The target is a putative bacterial pre-16S rRNA nuclease.

Target sequence: MDDRLAALDIGTKRIGVAVSDALGLTAQPLCVIQRRSVAADIEQIQAALADYAVRRVVVGLPLQMDGSEGEQAALVRRFCRELEAVTGLEILYQDERLTTVESERRLIDAGVRRKARKKVIDKTAAALILQSYLDAAGAVP

Starting binder sequence: SLRRLLQRLYDRVEREIRDPEYKQSFVRLLERALATGDRRRQRRYLRRARRALKRVARESPGAAAILAYAERQ

The predicted pose of the binder on its target:
């Protein structure tokens, strides 16, 4: 089988991890890492991905509503520079705004209450980032 | 219609794919195809499903049968 693609949702306290399925069709959540230090976080990412032969990682960028990069996006980019330096993984950035909105719309359509929606989004954000990337890649002829 | 074809593929995947990982992958993809109202997205999902069915047809009799059905449509 070809290499699996992974995605990271890098927050201030947690990192969500997702991987593509065996057929490269859909994303599935893999785990949530509790952040401690840059070195420890990278070690946990490597451990989580060890069985999947991952070479490329999609990372969500938390852009502000006007599309500009703020403090959080800068922190994400700084972490990813270190991740790339340590692991050799290729980092592919994706606009996190669209994936978050899509998640909320789907939860509204499913009738999930607002409080529960926030919790579900946190749990599946990495998978949504990856699924959006996989859907866009299928658009190329 | 395209939606009816996607629904029939979904139903056949549920019944006829025995490998649980393959079944889950196809089910999730077809659920996404059925959830969208965009015909371009539905056609892309169908193409992806057909390619993946071809890849596993030799090891999955269910996939081979579903692929043969899909190609007649």
């Amino acid at each position: 089988m070809d290499d699996r693609l992974a995605a990271l949702d890098i927050g201030t306290k947690r990192i969500g991890v997702a991987v593509s399925d065996a057929l490269g069709l859909t994303a599935q959540p893999l785990c949530v890492i509790q952040r401690r230090s840059v070195a420890a976080d990278i070690e946990q990412i490597q451990a989580a991905l060890a069985d999947y032969a991952v070479r490329r990682v999609v990372v969500g960028l938390p852009l502000q509503m006007d599309g500009s990069e703020g403090e959080q996006a800068a922190l994400v980019r700084r972490f990813c520079r270190e991740l790339e330096a340590v692991t050799g993984l290729e980092i592919l950035y994706q606009d996190e705004r669209l994936t978050t909105v899509e998640s909320e719309r789907r939860l509204i359509d499913a009738g999930v209450r607002r409080k529960a929606r926030k919790k579900v989004i946190d749990k599946t954000a990495a998978a949504l980032i990856l699924q959006s990337y996989l859907d866009a890649a299928g658009a190329v002829p | 219609s395209l939606r009816r074809l996607l629904q029939r593929l979904y139903d056949r995947v549920e019944r006829e794919i025995r490998d649980p990982e393959y079944k889950q992958s196809f089910v999730r993809l077809l659920e996404r195809a059925l959830a969208t109202g965009d015909r371009r997205r539905q056609r892309r999902y169908l193409r992806r499903a057909r390619r993946a069915l071809k890849r596993v047809a030799r090891e999955s009799p269910g996939a081979a049968a579903i692929l043969a059905y899909a190609e007649r449509q």

All structures and changes in binding described here are computational predictions, not experimental observations.

## Variant 1: positions 24 and 32

The binder receives arginine in place of Gln24 and serine in place of Arg32, both in its second helix. Gln24 only grazes the target's Gln28. Arg32 rests against the target's Gln131 and forms a salt bridge with Asp135, although it also lies near the like-charged Arg106.

Predicted binding is reduced, and the starting design remains the baseline. The variant has no reliable bound structure. Serine is too short and lacks the charge to keep the salt bridge, a plausible cost, though the other swap may contribute.

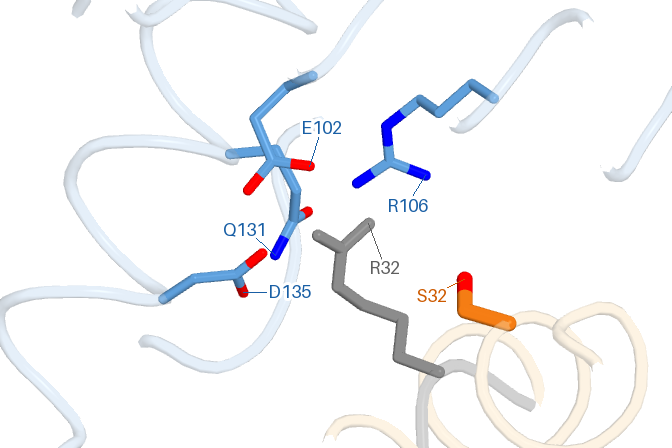
Serine in place of Arg32 near the target's Arg106, Gln131 and Asp135, with the old side chain gray, the new one orange and target residues blue. In every panel, a dashed line is a polar contact in that particular model; a bond that most other predictions lack is treated as absent in the text.

## Variant 2: positions 26 and 45

Valine goes in place of the binder's Phe26, which lies against Leu23 and Leu25 in a target loop. Threonine goes in place of Tyr45, a third-helix residue that brushes the target's Asp135.

The pair is expected to hurt and is set aside. Its placement on the target is uncertain, but a small valine would probably cover the leucines less well than an aromatic ring.

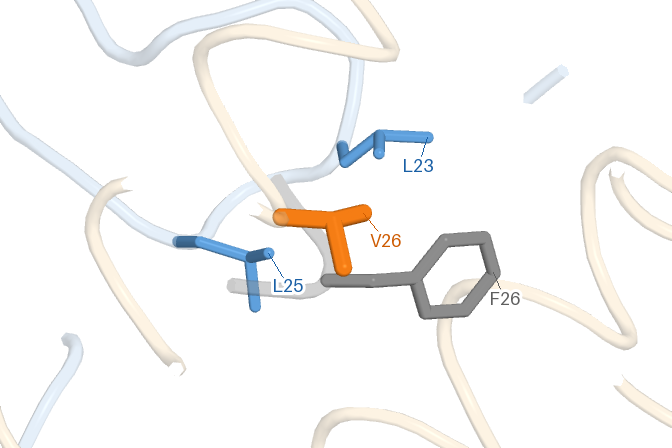
Valine in place of Phe26, with the target's Leu23 and Leu25.

## Variant 3: positions 21 and 22

This variant has alanine in place of Glu21 and tryptophan in place of Tyr22. The glutamate hardly reaches the target's Ala22, while the tyrosine packs against its Leu23.

Together the swaps are predicted to boost binding, and both enter the baseline. Each new residue keeps its predecessor's partner. The broader tryptophan ring may bury more of Leu23, but the contacts do not show which swap is responsible.

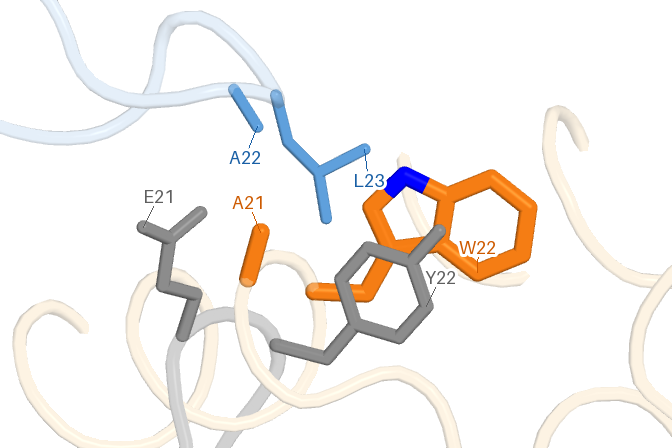
Tryptophan in place of Tyr22 and alanine in place of Glu21, with the target's Ala22 and Leu23.

## Variant 4: positions 26 and 32

Leucine is tried in place of Phe26 and proline in place of Arg32. The old residues meet the target's Leu23 and Leu25, and its Gln131 and Asp135, respectively.

The combination is computed to be strongly unfavorable, so the baseline stands. No dependable complex emerges. Proline cannot form the salt bridge and tends to disrupt a helix, while leucine lacks the flat face of phenylalanine. Either could account for the decline.

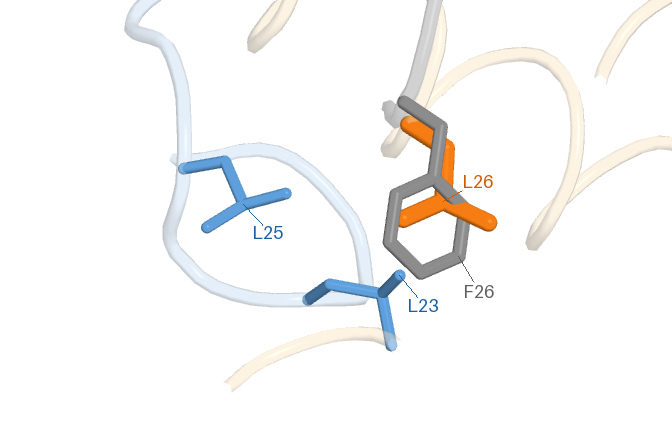
Leucine in place of Phe26 near the target's Leu23 and Leu25, with the variant laid onto the earlier design's pose.

## Variant 5: positions 25 and 45

Here alanine stands in place of Ser25 and threonine in place of Tyr45. The serine hydrogen-bonds to the target's Asp21 and nestles against it and Leu23. The tyrosine lightly touches Asp135.

The swaps are predicted to diminish binding and are not kept. Ala25 preserves the packing but has no hydroxyl to offer Asp21, and Thr45 makes no lasting contact with the target. The missing hydrogen bond is a likely cost, though it is not tested alone.

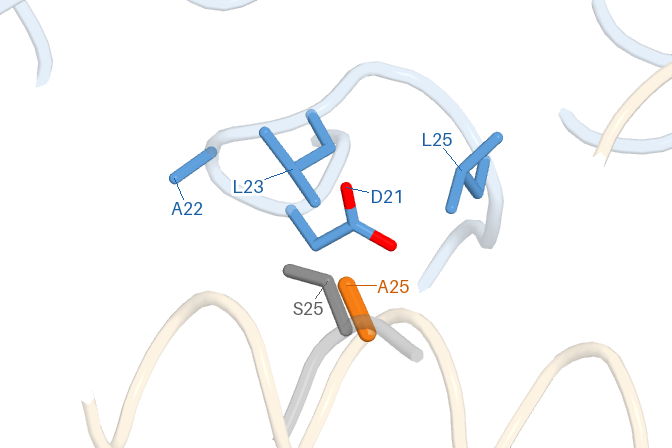
Alanine in place of Ser25, with the target's Asp21, Ala22, Leu23 and Leu25.

## Variant 6: positions 32 and 45

The swaps are lysine in place of Arg32 and phenylalanine in place of Tyr45. Both old residues face the target's Asp135, the arginine through a salt bridge and the tyrosine only marginally.

Predicted binding is sharply reduced, and neither is retained. The model cannot place this variant with confidence. Although both swaps are conservative, lysine lacks arginine's forked hydrogen-bonding group and phenylalanine lacks a hydroxyl, so this site may need more than charge and an aromatic ring.

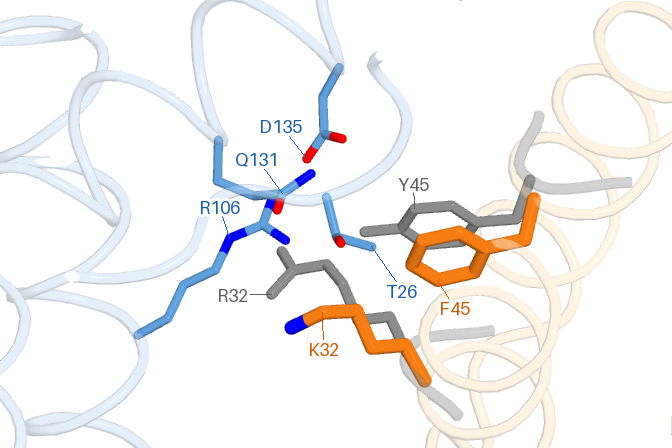
Lysine in place of Arg32 and phenylalanine in place of Tyr45, with the target's Thr26, Arg106, Gln131 and Asp135.

## Variant 7: positions 21 and 28

The binder takes tryptophan in place of Ala21 and glutamine in place of Arg28. The alanine skims the target's Ala22. The arginine lies along the target's Thr26 and Gln28 and hydrogen-bonds to the latter.

This is expected to hurt considerably, and the baseline is kept. Without a trustworthy bound structure, the cause is open: glutamine may cover less of the target than arginine, or tryptophan may be too bulky.

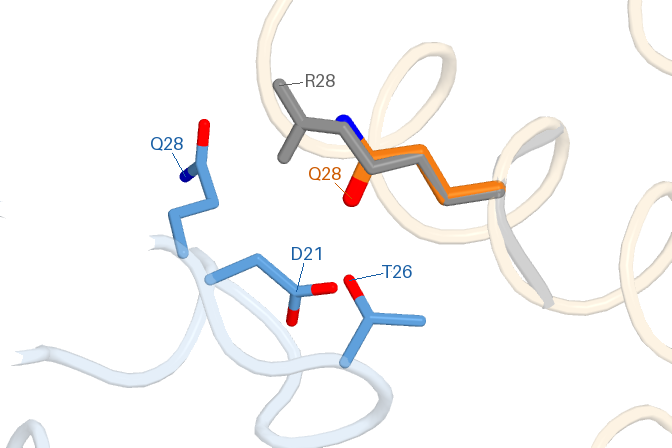
Glutamine in place of Arg28 near the target's Asp21, Thr26 and Gln28, with the variant laid onto the earlier design's pose.

## Variant 8: positions 21 and 45

Leucine in place of Ala21 is paired with tryptophan in place of Tyr45. The old side chains make only glancing contact, with the target's Ala22 and Asp135 respectively.

The result is computed to be unfavorable, and the variant is dropped. Its binding mode is unresolved, and such faint original contacts do not explain the loss.

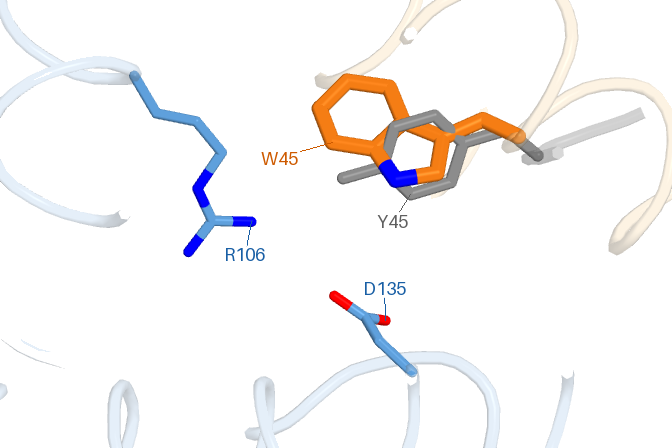
Tryptophan in place of Tyr45, with the target's Arg106 and Asp135.

## Variant 9: positions 22 and 52

Tyrosine returns in place of Trp22, which covers the target's Leu23. In the third helix, glycine goes in place of Ala52, which touches the target's Leu25.

Predicted binding is reduced, leaving the baseline as it is. No convincing complex is found. Both swaps remove nonpolar surface beside the leucines, and glycine may also loosen the helix.

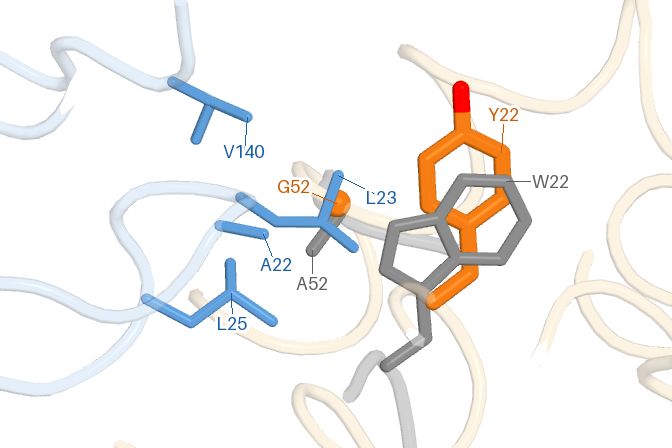
Tyrosine in place of Trp22 and glycine in place of Ala52, with the target's Ala22, Leu23, Leu25 and Val140.

## Variant 10: position 48

The sole swap is methionine in place of Arg48, in the third helix. The arginine packs against the target's Leu25 and Gly138, hydrogen-bonds to the Leu25 backbone and forms a salt bridge with Asp135.

The swap is predicted to boost binding greatly, and it joins the baseline. Methionine keeps the packing while giving up the polar interactions. Elsewhere, the binder's Arg44 now leans on Asp135, and Arg51 hydrogen-bonds to the backbone of the target's Val140. A flexible, nonpolar side chain probably suits this spot because burying a charge beside a leucine can cost more than a salt bridge repays.

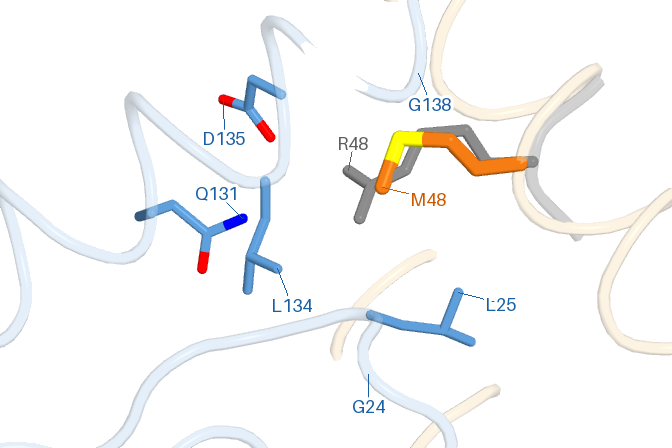
Methionine in place of Arg48, with the target's Leu25, Leu134, Asp135 and Gly138.

## Variant 11: positions 21 and 22

Arginine is introduced in place of both Ala21, at the fringe of the target's Ala22, and Trp22, which sits on its Leu23.

A large drop in binding is predicted, and both swaps are discarded. The arginines retain the same partners, so the contacts alone do not explain it. A charged side chain may be a poor cover for Leu23, and the pair adds positive charge to an already arginine-rich binder.

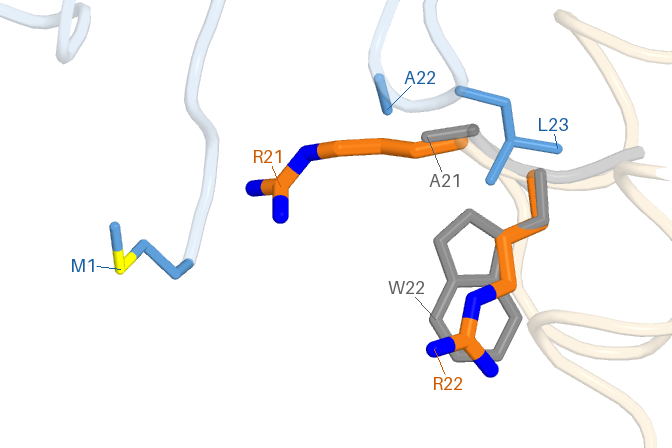
Arginine in place of Trp22 and of Ala21, with the target's Met1, Ala22 and Leu23.

## Variant 12: position 29

Isoleucine is put in place of the binder's Leu29, which packs against the target's Leu25 and Thr26.

The swap is expected to hurt and is not adopted. Isoleucine touches the same residues. The binder's Arg32 gains contact with Thr26 and a hydrogen bond to Gln131, while Tyr45 loses its packing on Asp135. Branching nearer the backbone may shift the local fit, but these mixed changes give no clear cause.

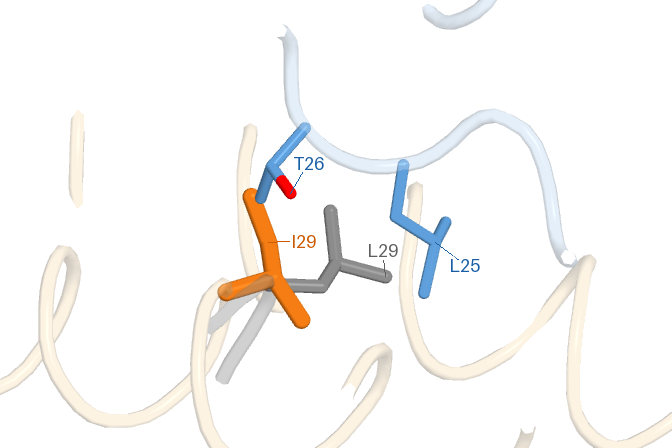
Isoleucine in place of Leu29, with the target's Leu25 and Thr26.

## Variant 13: position 51

This variant carries isoleucine in place of Arg51. The arginine reaches the end of the target chain, hydrogen-bonding to the backbone of Val140 and Pro141 and resting on the proline.

The change is computed to be unfavorable, so Arg51 stays. Isoleucine makes no persistent target contact, presumably because it is shorter and its side chain cannot donate hydrogen bonds.

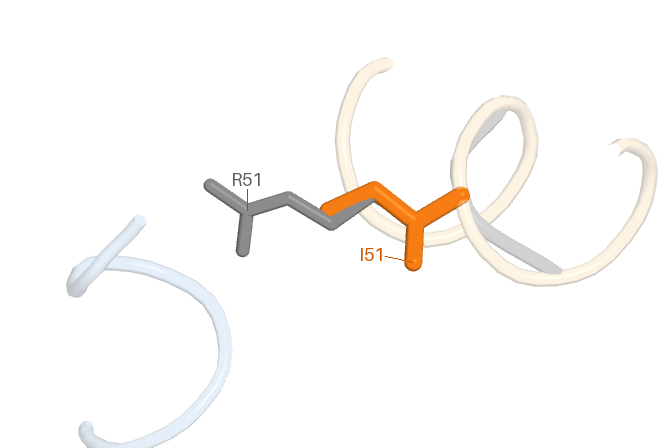
Isoleucine in place of Arg51, with the old binder laid onto the new pose and no target residue close enough to be drawn.

## Variant 14: positions 21 and 44

Glutamate returns in place of Ala21, which just brushes the target's Ala22, and alanine goes in place of Arg44. That arginine hydrogen-bonds to the backbone of the target's Asp135 and packs against Asp135, Gly138 and Ala139.

Predicted binding is improved, and this variant becomes the baseline. Glu21 now forms a salt bridge with the target's Arg4, and Ala44 touches Val140. The binder's Arg41 gains packing on Val140 and Pro141 and a hydrogen bond to the proline's backbone, while Arg28 and Arg51 lose their hydrogen bonds to Gln28 and Val140, respectively. The smaller residue may let the target's tail settle against the third helix, although the new salt bridge could equally explain the gain.

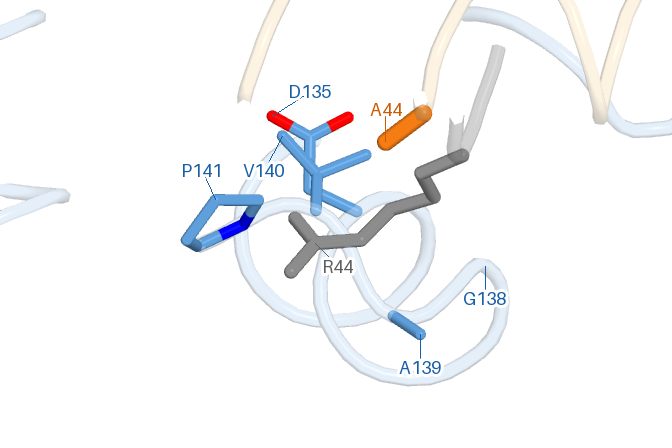
Alanine in place of Arg44, with the target's Asp135, Gly138, Ala139, Val140 and Pro141.

## Variant 15: positions 25 and 55

The binder is given arginine in place of Ser25 and valine in place of Arg55. Both old residues hydrogen-bond to the same target loop, the serine to Asp21 and the arginine to the backbone of Leu23.

The pair is predicted to diminish binding severely and goes no further. No reliable pose is obtained. Arginine may not fit the serine's close quarters despite complementing Asp21 in charge, and valine cannot replace the hydrogen bond to Leu23.

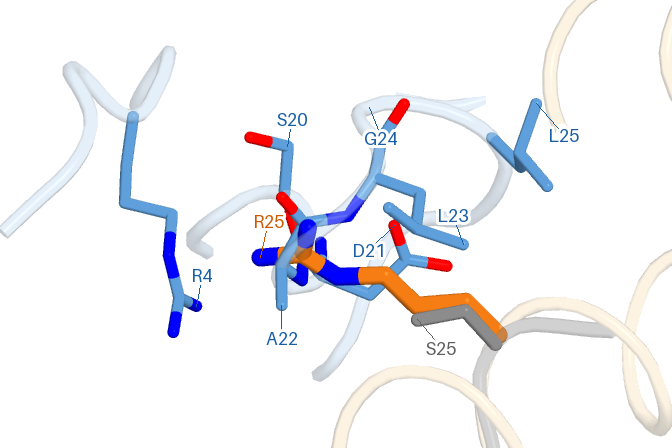
Arginine in place of Ser25 near the target's Asp21, Leu23 and Leu25, with the variant laid onto the earlier design's pose.

## Variant 16: positions 29 and 58

Isoleucine again stands in place of Leu29, the neighbor of the target's Leu25 and Thr26, now with glycine in place of Arg58, which has no stable target contact.

Predicted binding is essentially unchanged, and the baseline holds. Ile29 keeps both partners, Gly58 stays out of contact, and the binder's Arg47 gains a hydrogen bond to the backbone of the target's Gly138. The cost seen earlier with isoleucine may depend on its surroundings or be offset by the second swap.

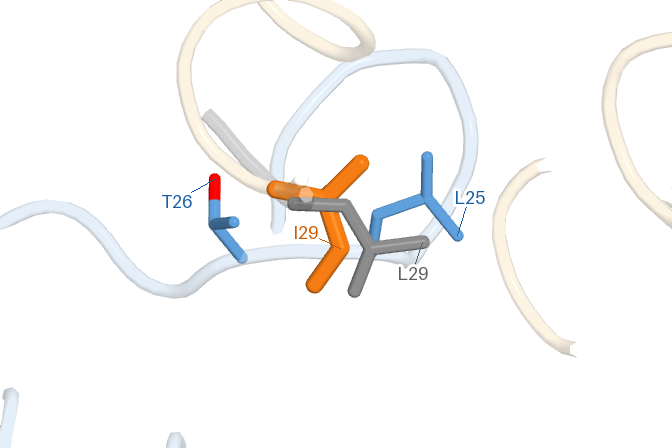
Isoleucine in place of Leu29, beside the target's Leu25 and Thr26.

## Variant 17: positions 29 and 40

Tryptophan in place of Leu29 accompanies lysine in place of Arg40. The leucine sits against the target's Leu25 and Thr26, whereas the arginine scarcely meets Pro141.

These swaps are expected to hurt badly and are left behind. The bound arrangement is uncertain. Crowding by tryptophan at a packed position seems the likelier cause, though the lysine cannot be excluded.

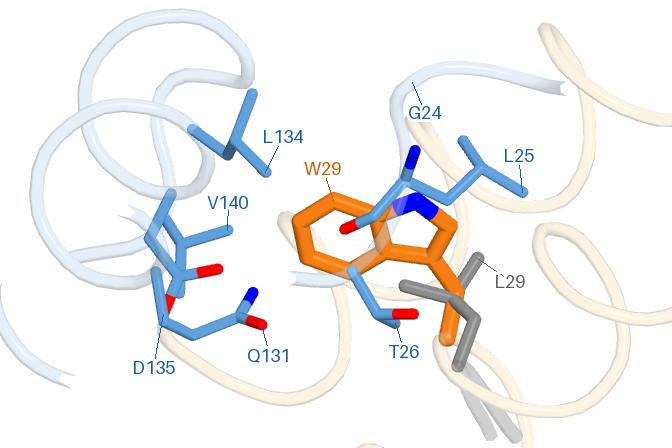
Tryptophan in place of Leu29 near the target's Leu25, Thr26, Gln131 and Leu134, with the variant laid onto the earlier design's pose.

## Variant 18: positions 25 and 28

Valine goes in place of Ser25 and glutamine in place of Arg28. The serine hydrogen-bonds to the target's Asp21 and touches Leu23, and the arginine packs along its Thr26 and Gln28.

The variant is computed to be highly unfavorable and does not replace the baseline. The binder shifts on the target. Val25 touches Asp21 without a hydrogen bond, while the new glutamine contacts Thr26 and hydrogen-bonds to the target's Gln28. The binder's Met48 and Arg55 gain packing on Val140 and Leu23, respectively, but Phe26 leaves both target leucines and Ala52 leaves Leu25. Losing this nonpolar packing probably outweighs the new contacts.

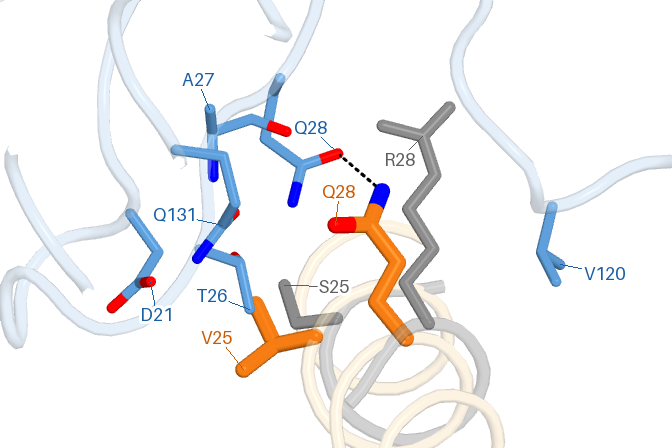
Valine in place of Ser25 and glutamine in place of Arg28 near the target's Asp21, Thr26 and Gln28, with the old binder laid onto the new pose.

## What the predictions favor

The best design is variant 14, which differs from the start by Trp22, Ala44 and Met48. Its predicted binding is much improved, and its interface is modelled with confidence.

Final binder sequence: SLRRLLQRLYDRVEREIRDPEWKQSFVRLLERALATGDRRRQRAYLRMARRALKRVARESPGAAAILAYAERQ

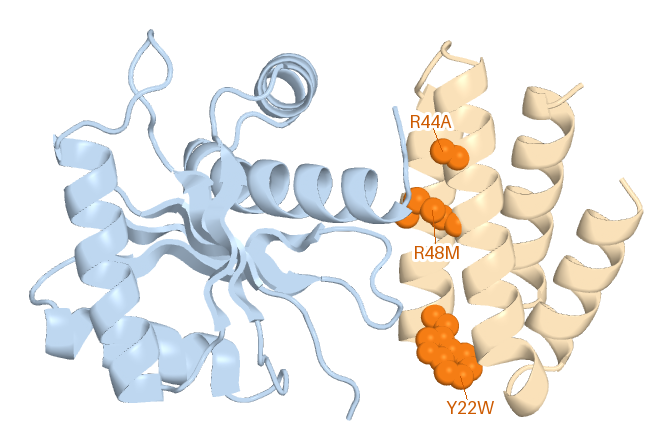
The final complex, with the target pale blue, the binder pale orange and the side chains that differ from the start as orange spheres.

The predictions favor nonpolar cover for the target's Leu23 and Leu25, supplied by the binder's aromatic Trp22 and Phe26, medium-sized Leu29 and small Ala52. Uncharged methionine at position 48, beside the target's Gly138, is the clearest single gain. Alanine at position 44 appears to suit the target's Val140.

Polar groups surround this patch. The binder's small Ser25 hydrogen-bonds to Asp21, Glu21 pairs with Arg4, Arg28 lies along Thr26 and Gln28, and Arg55 bonds to the Leu23 backbone. In the final model, the target's Asp135 receives salt bridges from Arg32 and Arg41 and a hydrogen bond from Tyr45.

The predictions argue against arginine at binder positions 22 and 48, tryptophan at 29, isoleucine at 51, smaller side chains at 26, helix-disrupting residues, and replacing Ser25, Arg28, Arg32 or Tyr45. Most of these cautions come from paired swaps, so they are less certain for any one position.